Design review of a nanobody against a Bacteroidota endonuclease domain-containing protein

The starting design is a nanobody that sits against a largely helical surface of its target, an endonuclease domain-containing protein from Bacteroidota. All structures and binding changes described here are computed predictions, not observations.

Starting design: QVQLQESGGGLVQAGGSLRLSCVASGRTSDIYVMVWFRQAPGKERKFVAAINGDYTEYAESVKGRFTISRDNAKNTVHLQMNSLKPEDTAVYYCHSIDYDSGEAYWGKGTQVTVSS

Target: MNRENQIKNLDYLKERRRNLRKRLTPAEASLWSILKNRQAFGLKFRRQASIENYIVDFYCPKYKIVIELDGEPHFTEDQVNKDRLRDKRFQELGHKVLRYENLHVFDHPDFIFDDIKKIITSP

Numbering is sequential along each chain, not by an antibody scheme. Binder Val33 in the CDR1 loop and Ala50, Asn52 and Tyr55 in CDR2 gather around target Pro26, while binder Val35, Phe37 and Phe47 meet target Phe106. In CDR3, Ile97 lies against target Ala29 and Ser30, Tyr99 meets target Arg21 and Leu24, and Glu103 forms a salt bridge with target Lys36. Each step makes replacements in the current lead, the best design so far.

With Val35Leu + Tyr55Asp, the binder likely ranks alongside the starting design, which stays the current lead. Leu35 keeps the hydrophobic contact with target Phe106, while Asp55 gives up the tyrosine's packing against target Thr25 and Pro26. That ring therefore seems dispensable, at least in this pairing.

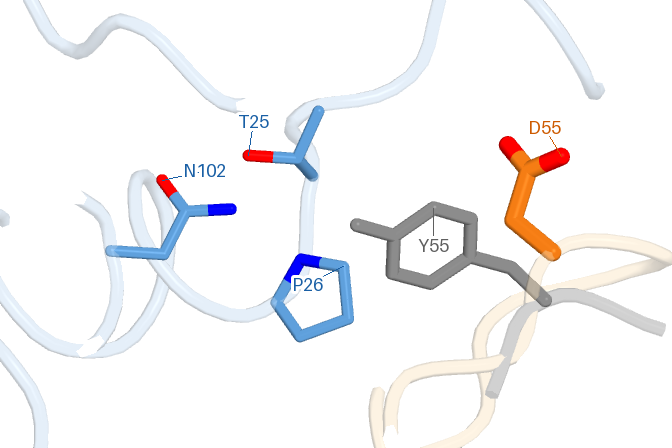
Tyr55Asp, with the old side chain in gray, the new one in orange, and target Thr25, Pro26 and Asn102 in blue. Here and below, any dashes link polar atoms that lie close in one sampled model; the discussion ignores those that don't recur across predictions.

Val35Arg + Asn52Tyr + Tyr99Leu likely makes the nanobody a far looser binder, with no reliably modelled placement. It puts a charge where valine met target Phe106, removes the amide that hydrogen-bonded to the backbone of target Lys22 and Leu24, and takes a ring away from target Arg21. Any of these could be responsible.

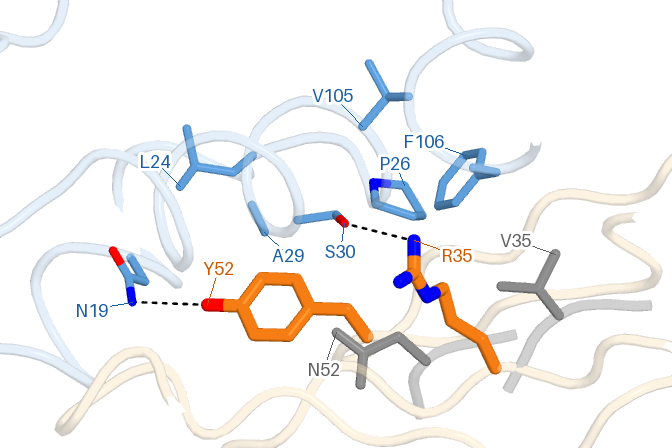
Asn52Tyr and Val35Arg, with target residues including Leu24, Pro26 and Phe106.

The Ile31Phe + Tyr55Arg + Glu57Arg variant is one to drop, as it is predicted to bind far worse and its position on the target is uncertain. Binder Ile31 had no stable contact, but Glu57 hydrogen-bonded to target Asn102. Losing that acceptor may hurt, as may bringing two arginines toward a target stretch already rich in positive charge.

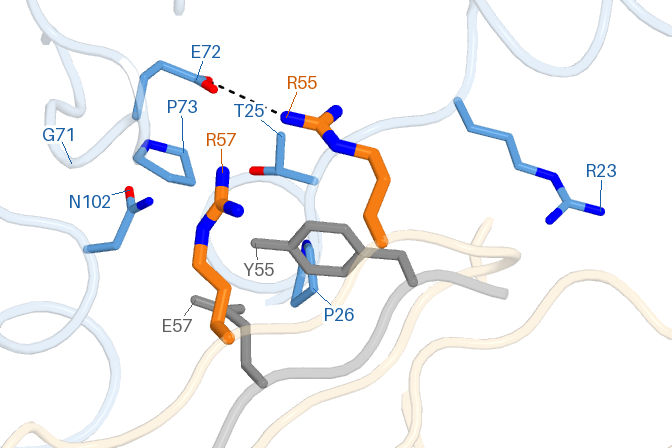
Tyr55Arg and Glu57Arg, with target Arg23, Thr25, Pro26 and Asn102.

If Asp30Glu + Ile51Val is made, binding is likely to be comparable, so the current lead stands. Binder Asp30 had no lasting partner and the longer glutamate only grazes target Arg17, while either side chain at binder position 51 just brushes target Pro26. Both are conservative replacements at the margin of the interface.

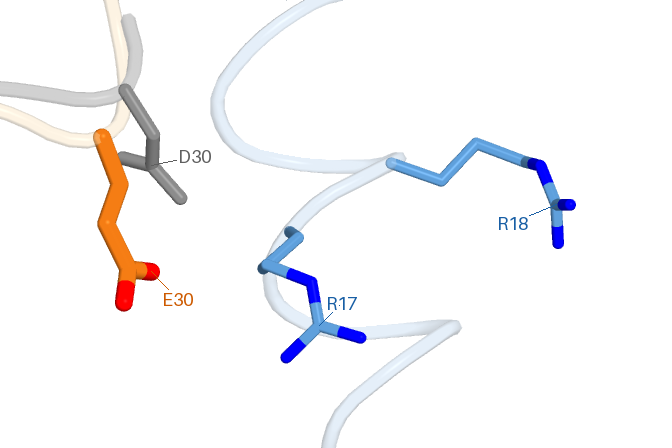
Asp30Glu, with target Arg17 and Arg18.

Ile31Val + Tyr55Met + Ile97Phe is predicted to be roughly affinity-neutral and is not carried forward. Binder Val31 stays out of steady contact, Met55 keeps target Thr25 but not Pro26, and Phe97 extends its packing to target Ser33. Binder Glu57 gains a hydrogen bond to the backbone of target Ala27, while binder Glu103 loses its salt bridge, so gains and losses may cancel.

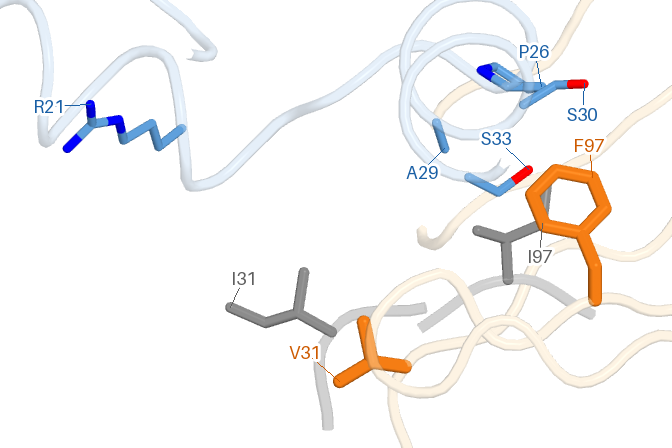
Ile97Phe and Ile31Val, with target Arg21, Ala29, Ser30 and Ser33.

When introduced into this binder, Ala50Gly + Gly102Ser is expected to impair binding. Without its methyl group, binder position 50 hardly reaches target Pro26, and Ser102 makes only glancing contacts around target Ser33 and Lys36, much as glycine did. The binder's Glu103 salt bridge also goes. Thinner packing on the proline is a plausible cause, though neither replacement is tested alone.

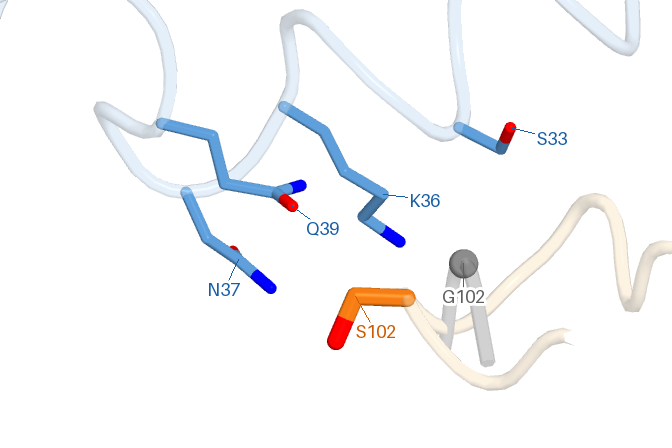
Gly102Ser, with the earlier binder overlaid on the new pose beside target Ser33, Lys36, Asn37 and Gln39.

With Asp30Asn + Ile97Leu, the binder likely ranks above the starting design, and this variant becomes the current lead. Leu97 rests on target Ser30 and Ser33 instead of Ala29 and Ser30, and Asn30 lightly touches target Arg21. The whole binder shifts, bringing its Ala50 against target Phe106 and its Glu57 against target Pro26, though its Glu103 salt bridge is lost. Leucine's different branching may suit the helix better, but the gain belongs to the pair.

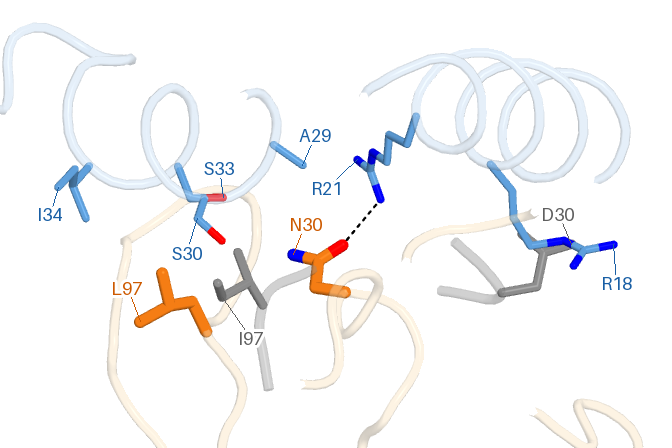
Ile97Leu and Asp30Asn, with target Arg21, Ala29, Ser30 and Ser33.

Gly53Ala + Gly102Pro likely makes binding far looser than in the current lead, and no dependable complex emerges. Binder Gly53 had no regular contact, but Gly102 in the shifted pose shares a backbone-to-backbone hydrogen bond with target Ser33. Proline lacks an amide hydrogen and restricts the loop, so it could well disrupt that bond.

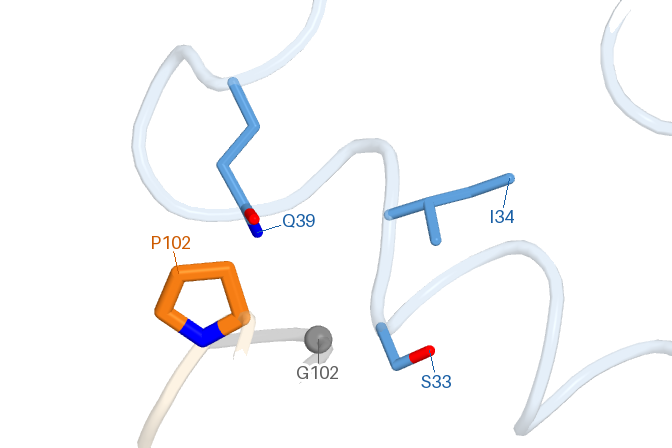
Gly102Pro, with target Ser33, Ile34 and Gln39.

The Asn30Ser + Asn52Lys variant is dropped, with far worse predicted binding and no settled pose. Binder Asn30 was only a marginal contact, whereas Asn52 lay against target Pro26 and hydrogen-bonded to the backbone of target Arg21 and Leu24. A long, positive lysine probably cannot reproduce that close fit among basic neighbours.

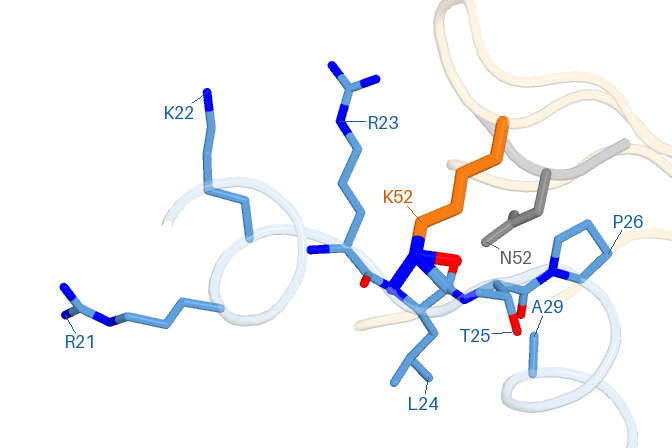
Asn52Lys, with target Arg21, Lys22, Leu24 and Pro26.

If Tyr32Ile + Ala50Ile + Ile51Leu is made, binding is likely to be far poorer, and the binder cannot be placed with confidence. Its Tyr32 lay along target Arg18 and Arg21, hydrogen-bonding to the latter, which an isoleucine side chain cannot do. Its Ala50 fitted against both target Pro26 and Phe106, where a bulkier residue may lack room. Binder Ile51 made little contact.

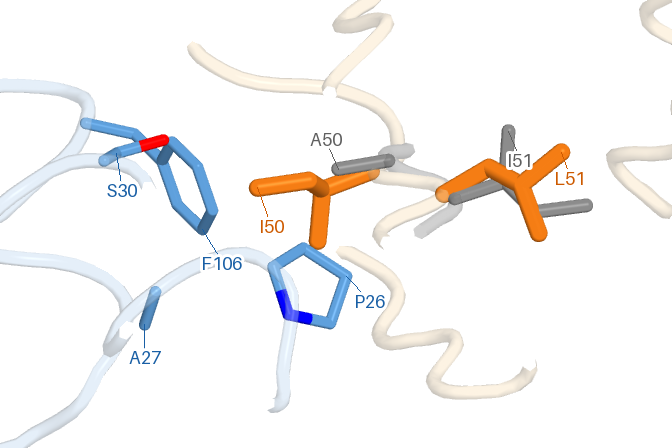
Ala50Ile and Ile51Leu, overlaid on the earlier design's pose with target Pro26, Ala27, Ser30 and Phe106.

Tyr32Gly + Glu57Asp + Asp100Asn is predicted to reduce affinity sharply, leaving no trustworthy structure to inspect. Glycine removes the ring that met the target arginines, and neutral Asn100 cannot keep the salt bridge to target Lys36. Asp57 retains its charge but may be too short for glutamate's hydrogen bonds to target Ala27 and Asn102.

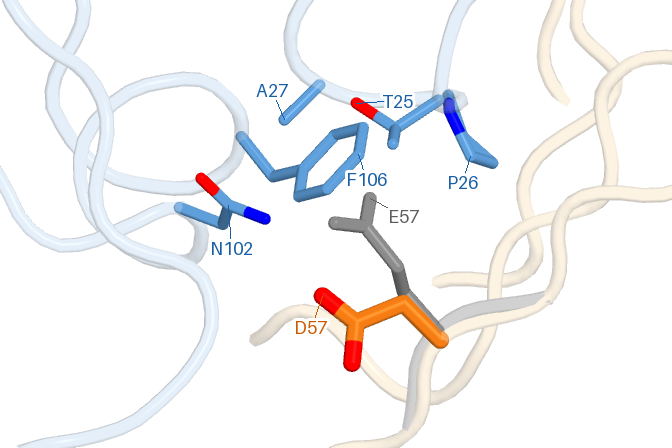
Glu57Asp, overlaid on the earlier design's pose with target Pro26, Ala27 and Asn102.

Introducing Gly53Ser + Leu97Ala is expected to impair binding severely, and the pose becomes uncertain. Binder position 53 had no steady contact to lose, while alanine removes most of the side chain that covered target Ser30 and Ser33. Lost packing is the simpler explanation, although an effect on the shape of CDR2 is possible.

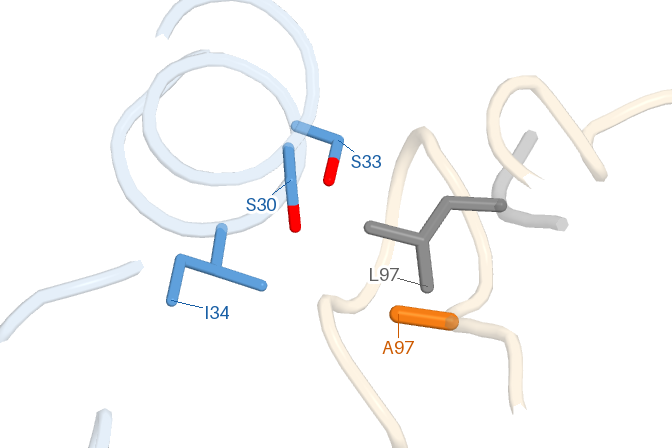
Leu97Ala, with target Ser30, Ser33 and Ile34.

With Glu57Ile + Tyr99His + Gly102Asp, the binder likely ranks far below the current lead, and it finds no convincing placement. Isoleucine cannot make the side-chain hydrogen bonds of binder Glu57, and histidine offers a smaller, more polar ring to target Arg21, Leu24 and Trp32. Aspartate adds bulk where the binder backbone approaches target Ser33. Their separate costs are unknown.

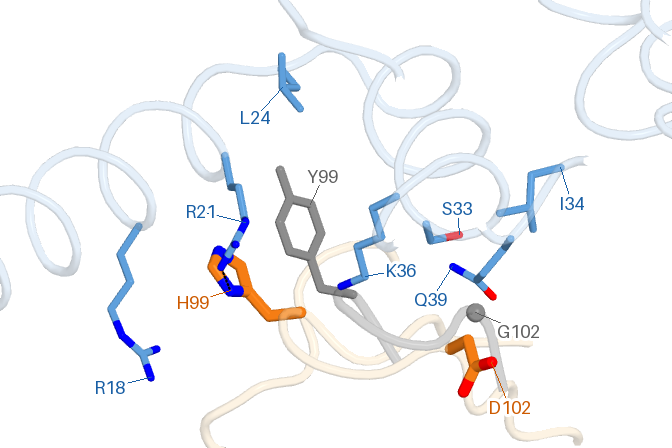
Tyr99His and Gly102Asp, with target Arg21, Leu24, Ser33 and Lys36.

Val33Leu + Gly53Phe + Tyr55Leu likely makes a tighter binder, and all three replacements pass into the current lead. Leu33 keeps target Pro26 and trades target Ala29 for Ser30, while binder Asn52 picks up that alanine. Leu55 keeps target Arg23 but leaves Thr25, and Phe53 has no consistent partner. These contacts do not clearly explain the gain, but binder position 53 evidently need not be glycine.

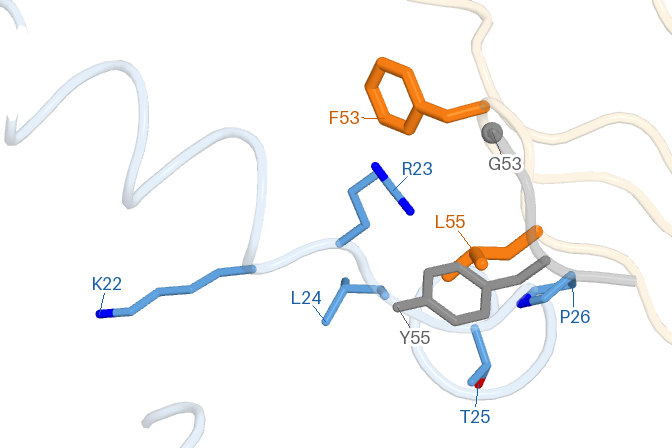
Tyr55Leu and Gly53Phe, with target Lys22 through Pro26.

The Ser29Asp + Tyr32Asp + Tyr99Phe variant is a keeper, predicted to bind better, and becomes the current lead. Binder Tyr32 had by now lost steady contact, whereas Asp32 forms salt bridges with target Arg18 and Arg21. Binder position 29, previously unengaged, gains a backbone hydrogen bond to target Arg18. Phe99 keeps the tyrosine's contact with target Trp32 and also lies against target Arg21, Leu24 and Lys36. Binder Asn30 and Phe53 now engage the arginines too. Charge matching and broader ring packing may both contribute.

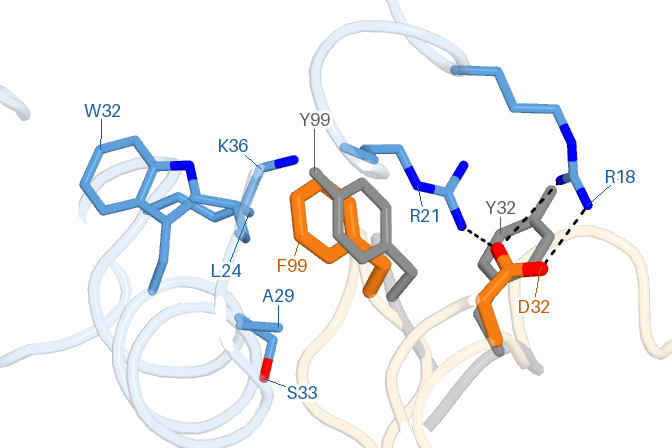
Tyr99Phe and Tyr32Asp, with target Arg18, Arg21, Leu24, Trp32 and Lys36.

If Asp32Ala + Leu33Phe + Gly102Tyr is made, binding is likely to be poorer, so the current lead is retained. Ala32 loses both salt bridges, and binder Asn30 loses its hydrogen bond to target Arg21. Phe33 adds contact with target Ala29, while Tyr102 exchanges the backbone bond with target Ser33 for packing against target Lys36 and Gln39. The added aromatic surface apparently does not repay the lost polar interactions.

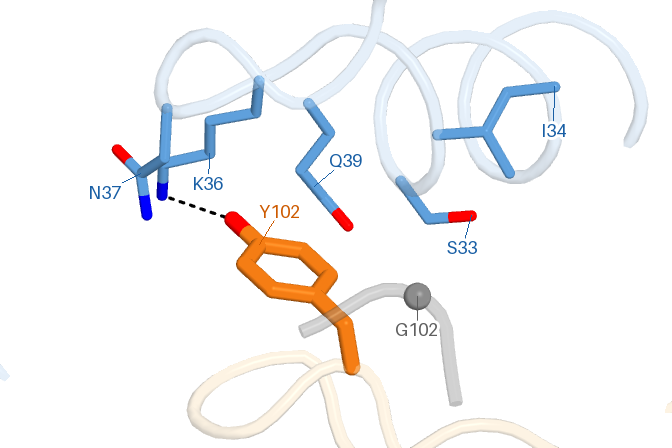
Gly102Tyr, with target Ser33, Lys36 and Gln39.

The best design overall carries Ser29Asp + Asp30Asn + Tyr32Asp + Val33Leu + Gly53Phe + Tyr55Leu + Ile97Leu + Tyr99Phe. It is predicted to bind far better than the starting design, with a confidently modelled interface.

Final design: QVQLQESGGGLVQAGGSLRLSCVASGRTDNIDLMVWFRQAPGKERKFVAAINFDLTEYAESVKGRFTISRDNAKNTVHLQMNSLKPEDTAVYYCHSLDFDSGEAYWGKGTQVTVSS

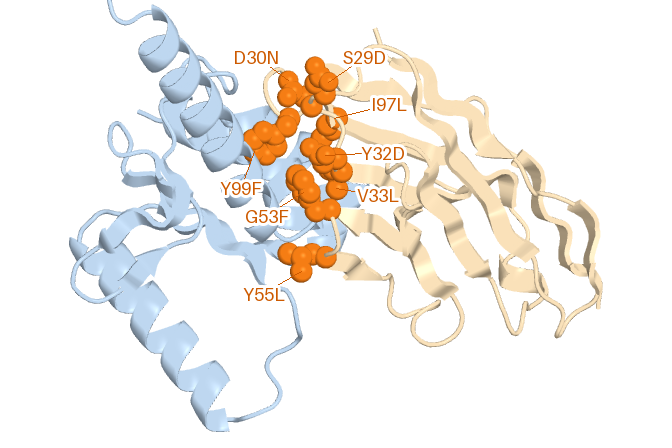
The whole final complex, with the target in pale blue, the binder in pale orange and the side chains that differ from the start as orange spheres.

The predictions favor a binder that covers target Pro26 and Phe106 with hydrophobic side chains: leucine at 33, a small alanine at 50, an aliphatic residue at 35, and the framework's Phe37 and Phe47. Beside these, binder Asn52 and Glu57 supply hydrogen bonds to the target backbone and target Asn102. The target's Arg18 and Arg21 appear best served by an acidic, polar CDR1, especially Asp32. In CDR3, the favored set is Leu97 and Phe99 for packing, Asp100 opposite target Lys36, and Gly102 for a close backbone approach to target Ser33.

Binder positions 30, 53 and 55 leave some room for variation. The predictions disfavor adding positive charge at binder positions 35, 52 or 57, trimming Leu97 or Asp32 to alanine, and replacing Ala50, Asn52, Glu57 or Gly102. Every step combines replacements, so each of these single-position preferences remains an inference.